The target is a polymorphic toxin type 46 domain-containing protein from an unclassified Acinetobacter, possibly just one domain of it: MIIVPTEIYELIPVGKGAGIVSKATGKVIAKFDDTKQAKKVLENIKVSQEARNASNFDHHKAMDFYIGKVGYSTERARSHVDGIDFNFPVNRTTLKIDEKYVQHIKDGRIGNYFAPVGTPANHLGINPAGRVPITFAPVKETEALKSKAREIVDTWTDPNKPYPAKGDGTQYFVPNKENLKQVK

The starting binder is an antibody Fv: VH: QVQLVQSGAEVKKPGSSVKVSCKASGGSISKHGTGWVRQAPGQGLEWVGSVYPLYGLTNYARKFQGRVTITADKSSNIAYMELTSLRFEDTAVYYCARDQGDDDGGGPYPDYTYIDVWGQGTTVTVSS VL: QSALTQPPSASGSPGQSVTISCTGTYNDVGKYQFFSWYQQHAGKVPKLMIFEVSERPSGVPDRFSGSKSGNTASLTVSGLQAEDEADYYCSSWNRRLSALVFGGGTKLTVL

Modelled complex:
Amino acid sequence: MIIVPTEIYELIPVGKGAGIVSKATGKVIAKFDDTKQAKKVLENIKVSQEARNASNFDHHKAMDFYIGKVGYSTERARSHVDGIDFNFPVNRTTLKIDEKYVQHIKDGRIGNYFAPVGTPANHLGINPAGRVPITFAPVKETEALKSKAREIVDTWTDPNKPYPAKGDGTQYFVPNKENLKQVK
Amino acid sequence: QVQLVQSGAEVKKPGSSVKVSCKASGGSISKHGTGWVRQAPGQGLEWVGSVYPLYGLTNYARKFQGRVTITADKSSNIAYMELTSLRFEDTAVYYCARDQGDDDGGGPYPDYTYIDVWGQGTTVTVSS
Amino acid sequence: QSALTQPPSASGSPGQSVTISCTGTYNDVGKYQFFSWYQQHAGKVPKLMIFEVSERPSGVPDRFSGSKSGNTASLTVSGLQAEDEADYYCSSWNRRLSALVFGGGTKLTVL
């Protein structure tokens, strides 16, 4: 995620039309003969800036969770955050005891990421090869970070057979994974 | 302040089996994996395998597949490693180890592990 | 054969700095291949010195530092002391092997 400083733009008169000017530099970045078109373009710029600012906020919230709540180093936290699709919000939430979740297990290791039952591995940005879906339920309410997994091309499981895992699935990072137990 | 205390030294004949125990105190083995690392005389460290007691899942180095069984008893807080069909080259110090890894549970990036607590080691000598 | 390559030995005089390298041959995600370092004195159990490339556990002096460039990790011991004489092992998870791998070890001698 690249963080870009917020730039403020305004309309100015230019001939019979309008221009869009950077408030910080005074530079006119576009000119239009039709003031109505200039207003539409400026509104589109503002909408794009708001989306970027929201994405930066969610990125910061995720980093704060992994570092501050989980206790990860900055580099370890970045590795987790790089798996998140920041076109969607990131939220702290609580998993309920009457809900079921899945984890796709490889190498005998139970991790901290859980997803709603029925979520395929490739929707979580992971290659299903060698993984077995195991169902879990919380034994008590437990905190989680909710995010959407981003698309990942897995080139490391089999270098001769890259796997494009599409992402888009809801994932929950549960710091206290012991609060979930395997169910049938 | 987790401590891992292992069973005592063993002298075994080729073709026999050994079972080493590892009792944890000051913390539960159910939250993290318990691994086994061996070191032959004058040699480096070699990972044998791990168990993740929450669900009884195991992962063994290929070299030991078929000869090793790693288990954990959550109620007693004891992990075990059994190695069968012993050979002279299995002579080593066997360490139990707390696997403090982040396996991401299938997250997009790194399976990572390290060992933060080591047992005192159990010397296994295979001798005729 | 180890997928992590270390020099078999390193040496330095008291007060100097020594760097031990650890190069992976495994073609993982690269950017997030994490390394740990263990110190082992003769006849003793190994001790974790560095985890997650550069993090020190509580109780490890700050003269021990870790870094990484590409798939090569480095352990630097500054202000070298006699008690630093030991074997040093790097370690990383190898996804292709589905195994925890240790380097062959580096014997550090303090002259």

The site spans the target's helical stretch around R76, S79 and H80, its loop from D107 to I110, and nearby residues such as F136 and W156. Numbering runs sequentially along each chain, without an antibody scheme. Every structure and binding effect here comes from computation, not experiment. Each mutant is built on and compared with the template, the best design so far.

## Mutant 1

Q: What does heavy-chain S30N do in CDR-H1?

A: Predicted binding is about the same, and the template stays. Neither serine nor asparagine makes a steady contact with the target.

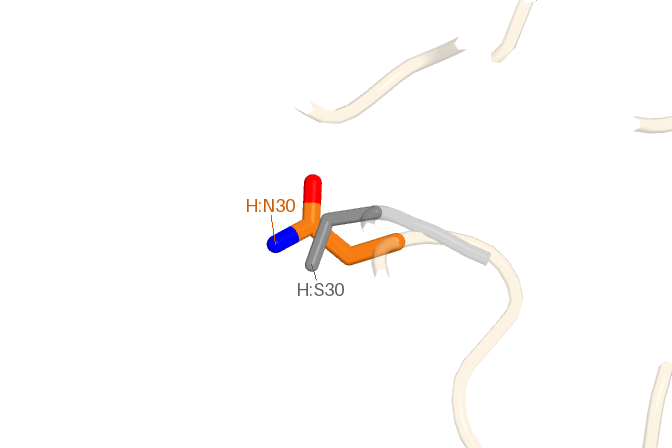
Heavy-chain S30N, with no target residue near enough to draw; close-ups show the old side chain in gray, the new in orange and target residues in blue. Here and below, any dashes link polar atoms that lie close in one sampled model; some don't hold up in repeat predictions, and the text doesn't count them.

## Mutant 2

Q: How does heavy-chain D102R fare in CDR-H3?

A: It is a far poorer predicted binder and is dropped. The aspartate forms a salt bridge with target R76, while the mutant cannot be placed reliably. Setting one positive charge against another probably turns attraction into repulsion.

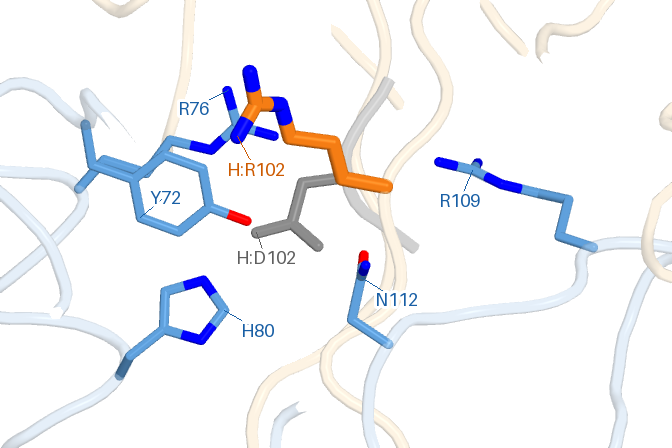
Heavy-chain D102R laid onto the template's pose, with target R76, H80 and R109.

## Mutant 3

Q: What follows from light-chain E52L in CDR-L2?

A: Predicted binding hardly moves, so the template stands. Glutamate hydrogen-bonds to target S73 and forms a salt bridge with R76; leucine only rests against R76. Heavy-chain Y112 gains a hydrogen bond to that arginine, which may compensate.

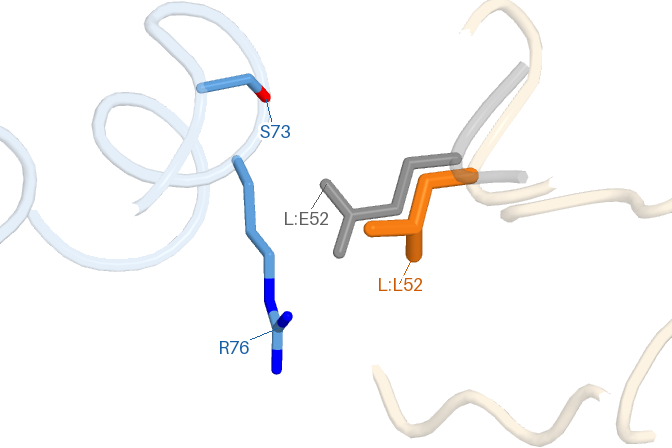
Heavy-chain contacts aside, light-chain E52L is shown with target S73 and R76.

## Mutant 4

Q: What is the effect of heavy-chain L57M in CDR-H2?

A: The mutant is expected to bind about as well and is not kept. Methionine preserves leucine's packing on target G108 and I110 and also reaches I105. Either nonpolar side chain seems to suit this surface.

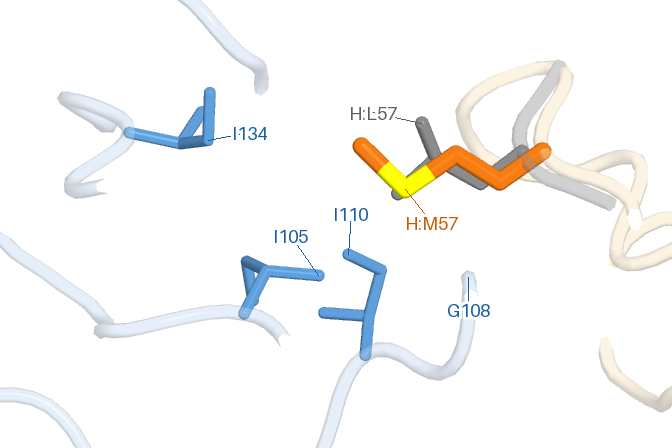
Heavy-chain L57M with target I105, G108 and I110.

## Mutant 5

Q: How does light-chain E52Q compare in CDR-L2?

A: This is expected to be a weaker binder and is set aside. Glutamine cannot form glutamate's salt bridge with target R76, and the modelled pose becomes uncertain. Yet uncharged leucine is tolerated here, so lost charge alone does not explain the result.

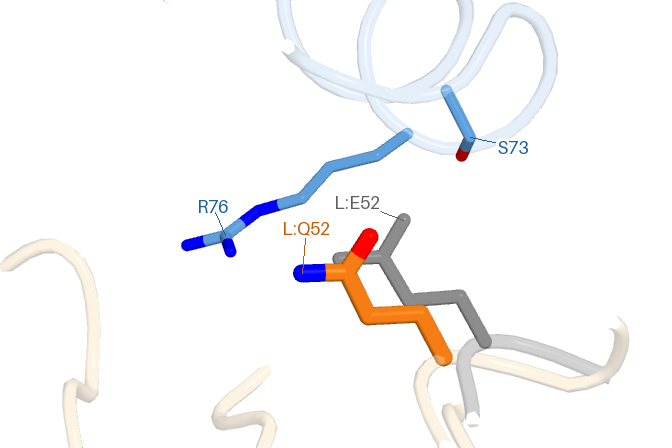
Light-chain E52Q with target S73 and R76.

## Mutant 6

Q: What happens with heavy-chain D103E in CDR-H3?

A: Predicted binding stays level, and the template is unchanged. Aspartate lies against target R109, and the longer glutamate adds a salt bridge to it. Heavy-chain D104 meanwhile loses its hydrogen bond to target H80, possibly cancelling any gain.

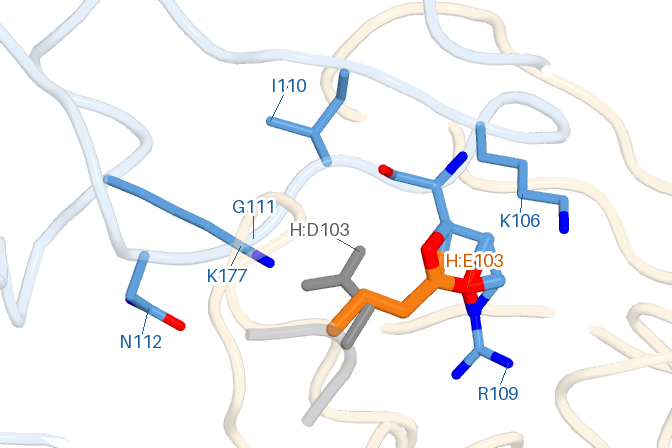
Heavy-chain D103E with target K106, R109 and K177.

## Mutant 7

Q: What does heavy-chain L54Y do in CDR-H2?

A: It makes little predicted difference and is not adopted. Leucine has no steady contact here, whereas tyrosine touches target E178 and hydrogen-bonds to its backbone. Again the bond from heavy-chain D104 to target H80 disappears, so an added contact need not be a net gain.

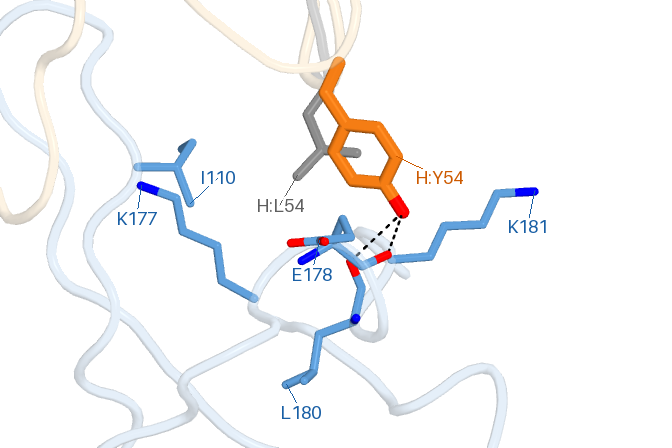
Heavy-chain L54Y with target K177, E178 and L180.

## Mutant 8

Q: How does heavy-chain P108G fare in CDR-H3?

A: It is a better predicted binder and becomes the template. Proline packs against target G83 and I152, while glycine only grazes G125, I152 and W156. Heavy-chain T113 gains a hydrogen bond to target R109, although heavy-chain N59 and D104 lose theirs to target D107 and H80. Glycine's flexibility may let the loop settle more favorably.

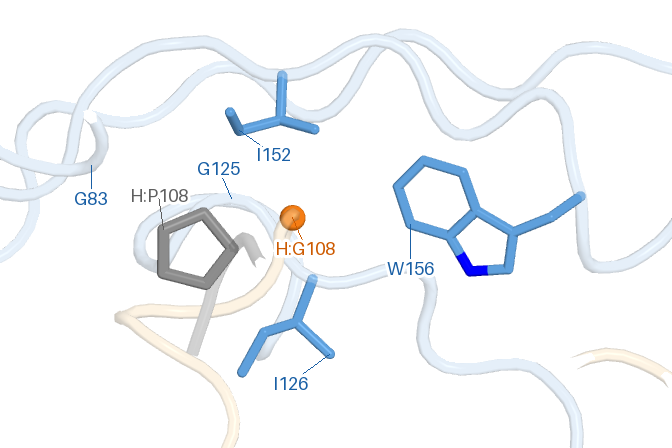
Heavy-chain P108G with target G83, G125, I152 and W156.

## Mutant 9

Q: What follows from light-chain W93Q in CDR-L3?

A: The mutant is expected to be a much weaker binder and is discarded. Tryptophan lies against target R109; with glutamine, no dependable pose emerges. A broad aromatic face suits arginine's flat, charged tip, and a small amide probably cannot replace it.

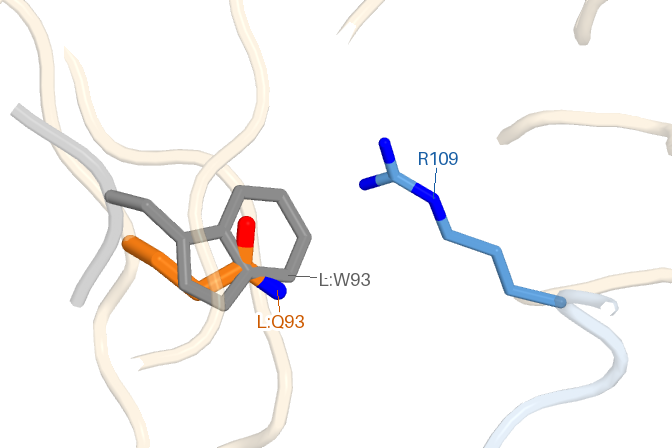
Light-chain W93Q with target R109.

## Mutant 10

Q: What is the effect of heavy-chain Y112D in CDR-H3?

A: Predicted binding is essentially unchanged, and the template remains. In this template, tyrosine only brushes target R76 and R109. Aspartate hydrogen-bonds to R109 through its own backbone, with no salt bridge, so the side chain seems to matter little.

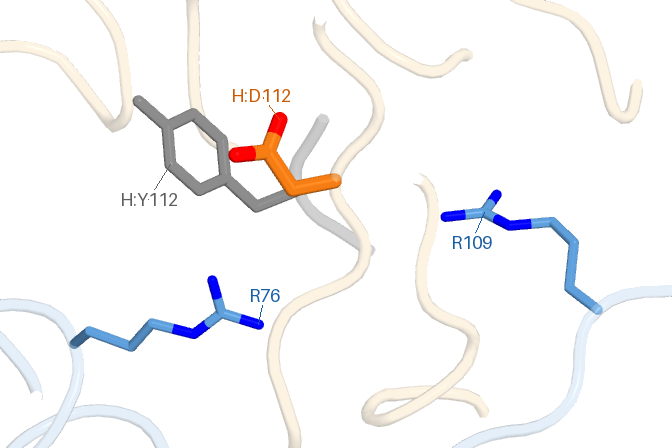
Heavy-chain Y112D with target R76 and R109.

## Mutant 11

Q: How does heavy-chain Y55F compare in CDR-H2?

A: Expected to be a stronger binder, it takes over as the template. Removing the hydroxyl costs a hydrogen bond to the backbone of target L180, but the ring stays on I110 and F136 and now meets K181. Heavy-chain D103 and Y109 also gain hydrogen bonds, to target G111 and Q171 respectively. This largely nonpolar patch may favor a plain ring.

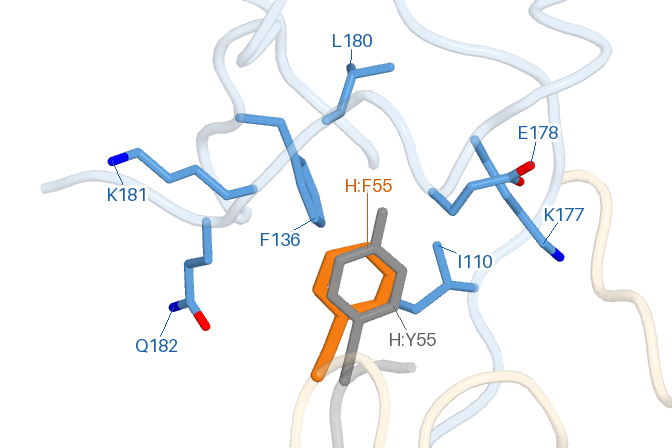
Heavy-chain Y55F with target I110, F136, L180 and K181.

## Mutant 12

Q: What happens with heavy-chain Y109H in CDR-H3?

A: The result is a poorer predicted binder, which is not kept. Tyrosine packs among target H80, G83, Y113 and Q171, hydrogen-bonding to Q171 and the G83 backbone. Histidine keeps only the packing on H80 and Y113, and heavy-chain D103 and D104 lose contacts too. The smaller ring probably lacks the reach to span this spot.

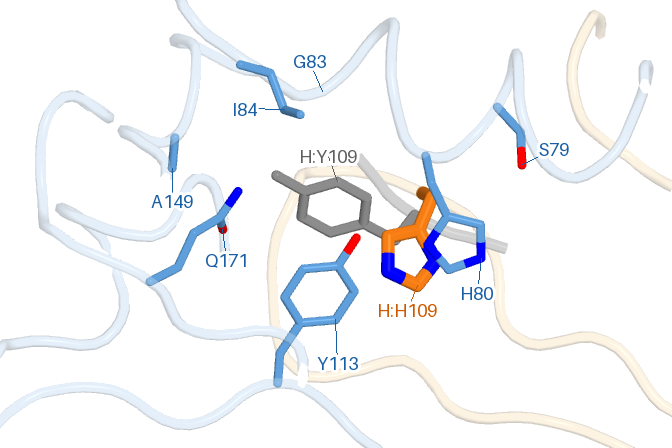
Heavy-chain Y109H with target H80, G83, Y113 and Q171.

## Mutant 13

Q: What does heavy-chain Y52I do in CDR-H2?

A: It gives a poorer predicted binder, so the template holds. Tyrosine rests on target G108 and R109, whereas isoleucine scarcely reaches that loop, and heavy-chain F55 loses touch with target K181. A flat ring likely covers this surface better than a short, branched side chain.

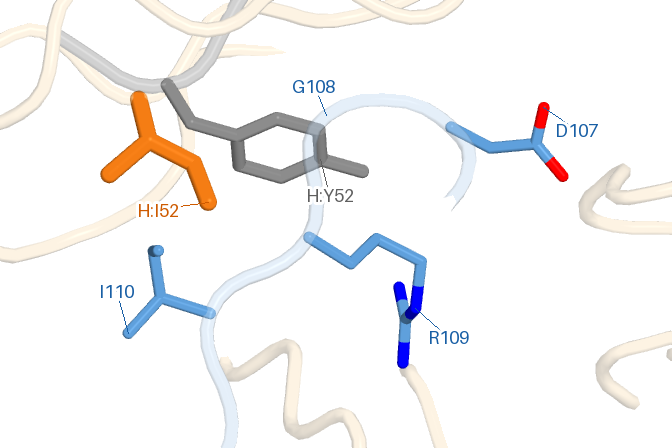
Heavy-chain Y52I with target G108, R109 and I110.

## Mutant 14

Q: How does heavy-chain L54Q fare in CDR-H2?

A: It is expected to be a weaker binder and is dropped. Leucine now touches target E178; glutamine does too, and adds a hydrogen bond to the K177 backbone. The contacts do not explain the decline. Since tyrosine is tolerated on an earlier template, a bulky, mostly nonpolar side chain may be preferred.

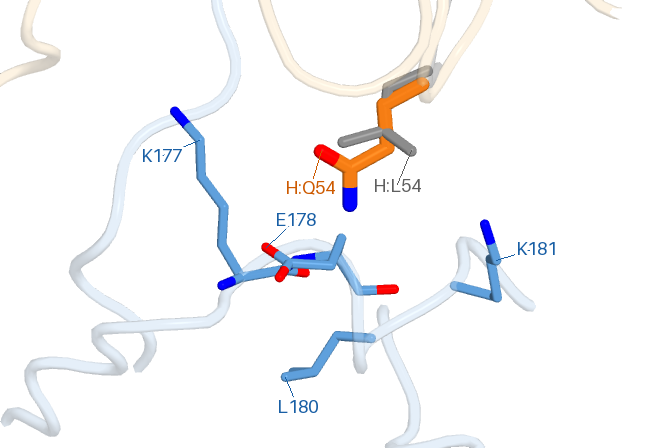
Heavy-chain L54Q with target K177 and E178.

## Mutant 15

Q: What follows from light-chain F34M in CDR-L1?

A: This mutant is a better predicted binder and is the new template. Phenylalanine packs against target E75, R76 and S79, while methionine just skims S79. Heavy-chain D104 gains a salt bridge with target R131, and heavy-chain D103 trades its contacts with target R109 and G111 for a backbone hydrogen bond to R109. The benefit may be indirect, with the slimmer side chain letting CDR-H3 shift.

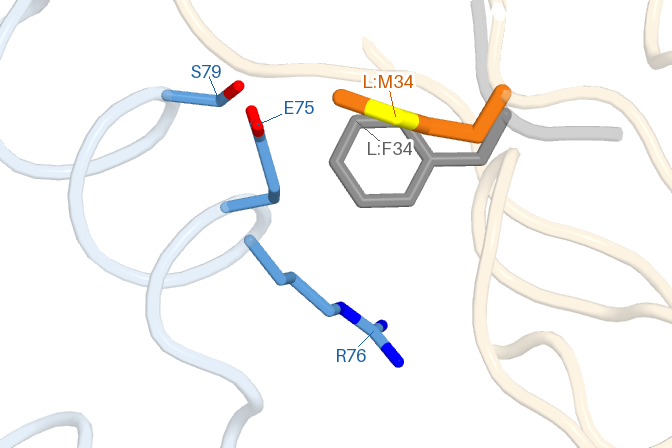
Light-chain F34M with target E75, R76 and S79.

## Mutant 16

Q: What is the effect of heavy-chain P110G in CDR-H3?

A: The mutant is expected to be a weaker binder and is not adopted. Proline sits on target S79, which glycine hardly touches. Light-chain Y32 gains contacts with target S79 and D82, but heavy-chain Y109 loses its bond to target G83 and its packing on Q171. Proline's rigidity probably helps hold that neighboring tyrosine in place.

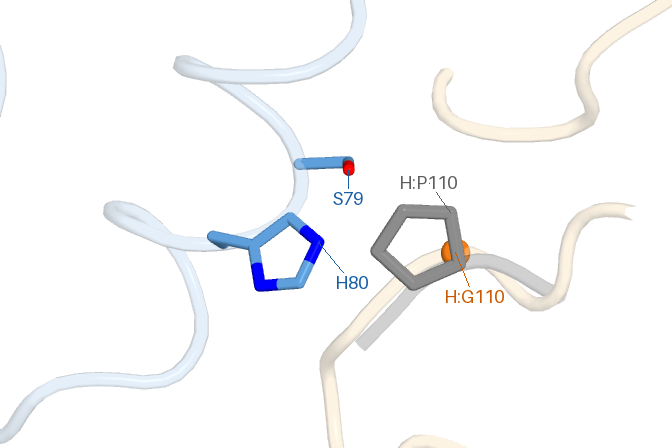
Heavy-chain P110G with target S79 and H80.

## What the target wants

The best design is mutant 15, which carries heavy-chain P108G and Y55F and light-chain F34M. It is a far better predicted binder than the start, with moderate confidence in its modelled interface.

Its sequence is: VH: QVQLVQSGAEVKKPGSSVKVSCKASGGSISKHGTGWVRQAPGQGLEWVGSVYPLFGLTNYARKFQGRVTITADKSSNIAYMELTSLRFEDTAVYYCARDQGDDDGGGGYPDYTYIDVWGQGTTVTVSS VL: QSALTQPPSASGSPGQSVTISCTGTYNDVGKYQMFSWYQQHAGKVPKLMIFEVSERPSGVPDRFSGSKSGNTASLTVSGLQAEDEADYYCSSWNRRLSALVFGGGTKLTVL

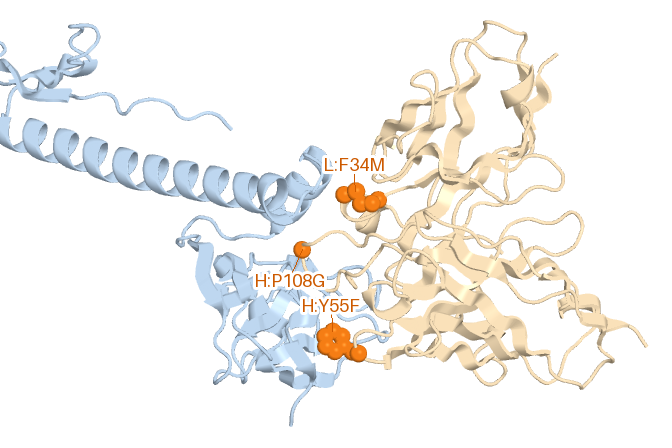
The final complex, with the target in pale blue, the binder in pale orange and side chains that differ from the start as orange spheres.

The predictions favor distinct partners for the target's R76 and R109. R76 suits an acidic residue at heavy-chain 102, where aspartate also pairs with target K177 in the final model. Light-chain E52 meets R76 too, though leucine can stand in. R109 suits aromatic neighbors, namely light-chain W93 and heavy-chain Y52.

Target I110 and F136 favor phenylalanine at heavy-chain 55, with leucine or methionine nearby at 57. The surface around target H80, G83, Y113 and Q171 favors tyrosine at heavy-chain 109, flanked by flexible glycine at 108 and rigid proline at 110. Beside target S79, methionine is preferred to phenylalanine at light-chain 34.

The predictions argue against a positive charge at heavy-chain 102, smaller replacements for light-chain W93 or heavy-chain Y52 and Y109, glycine at heavy-chain 110, and glutamine at light-chain 52 or heavy-chain 54. Extra hydrogen bonds or salt bridges do not by themselves assure stronger predicted binding.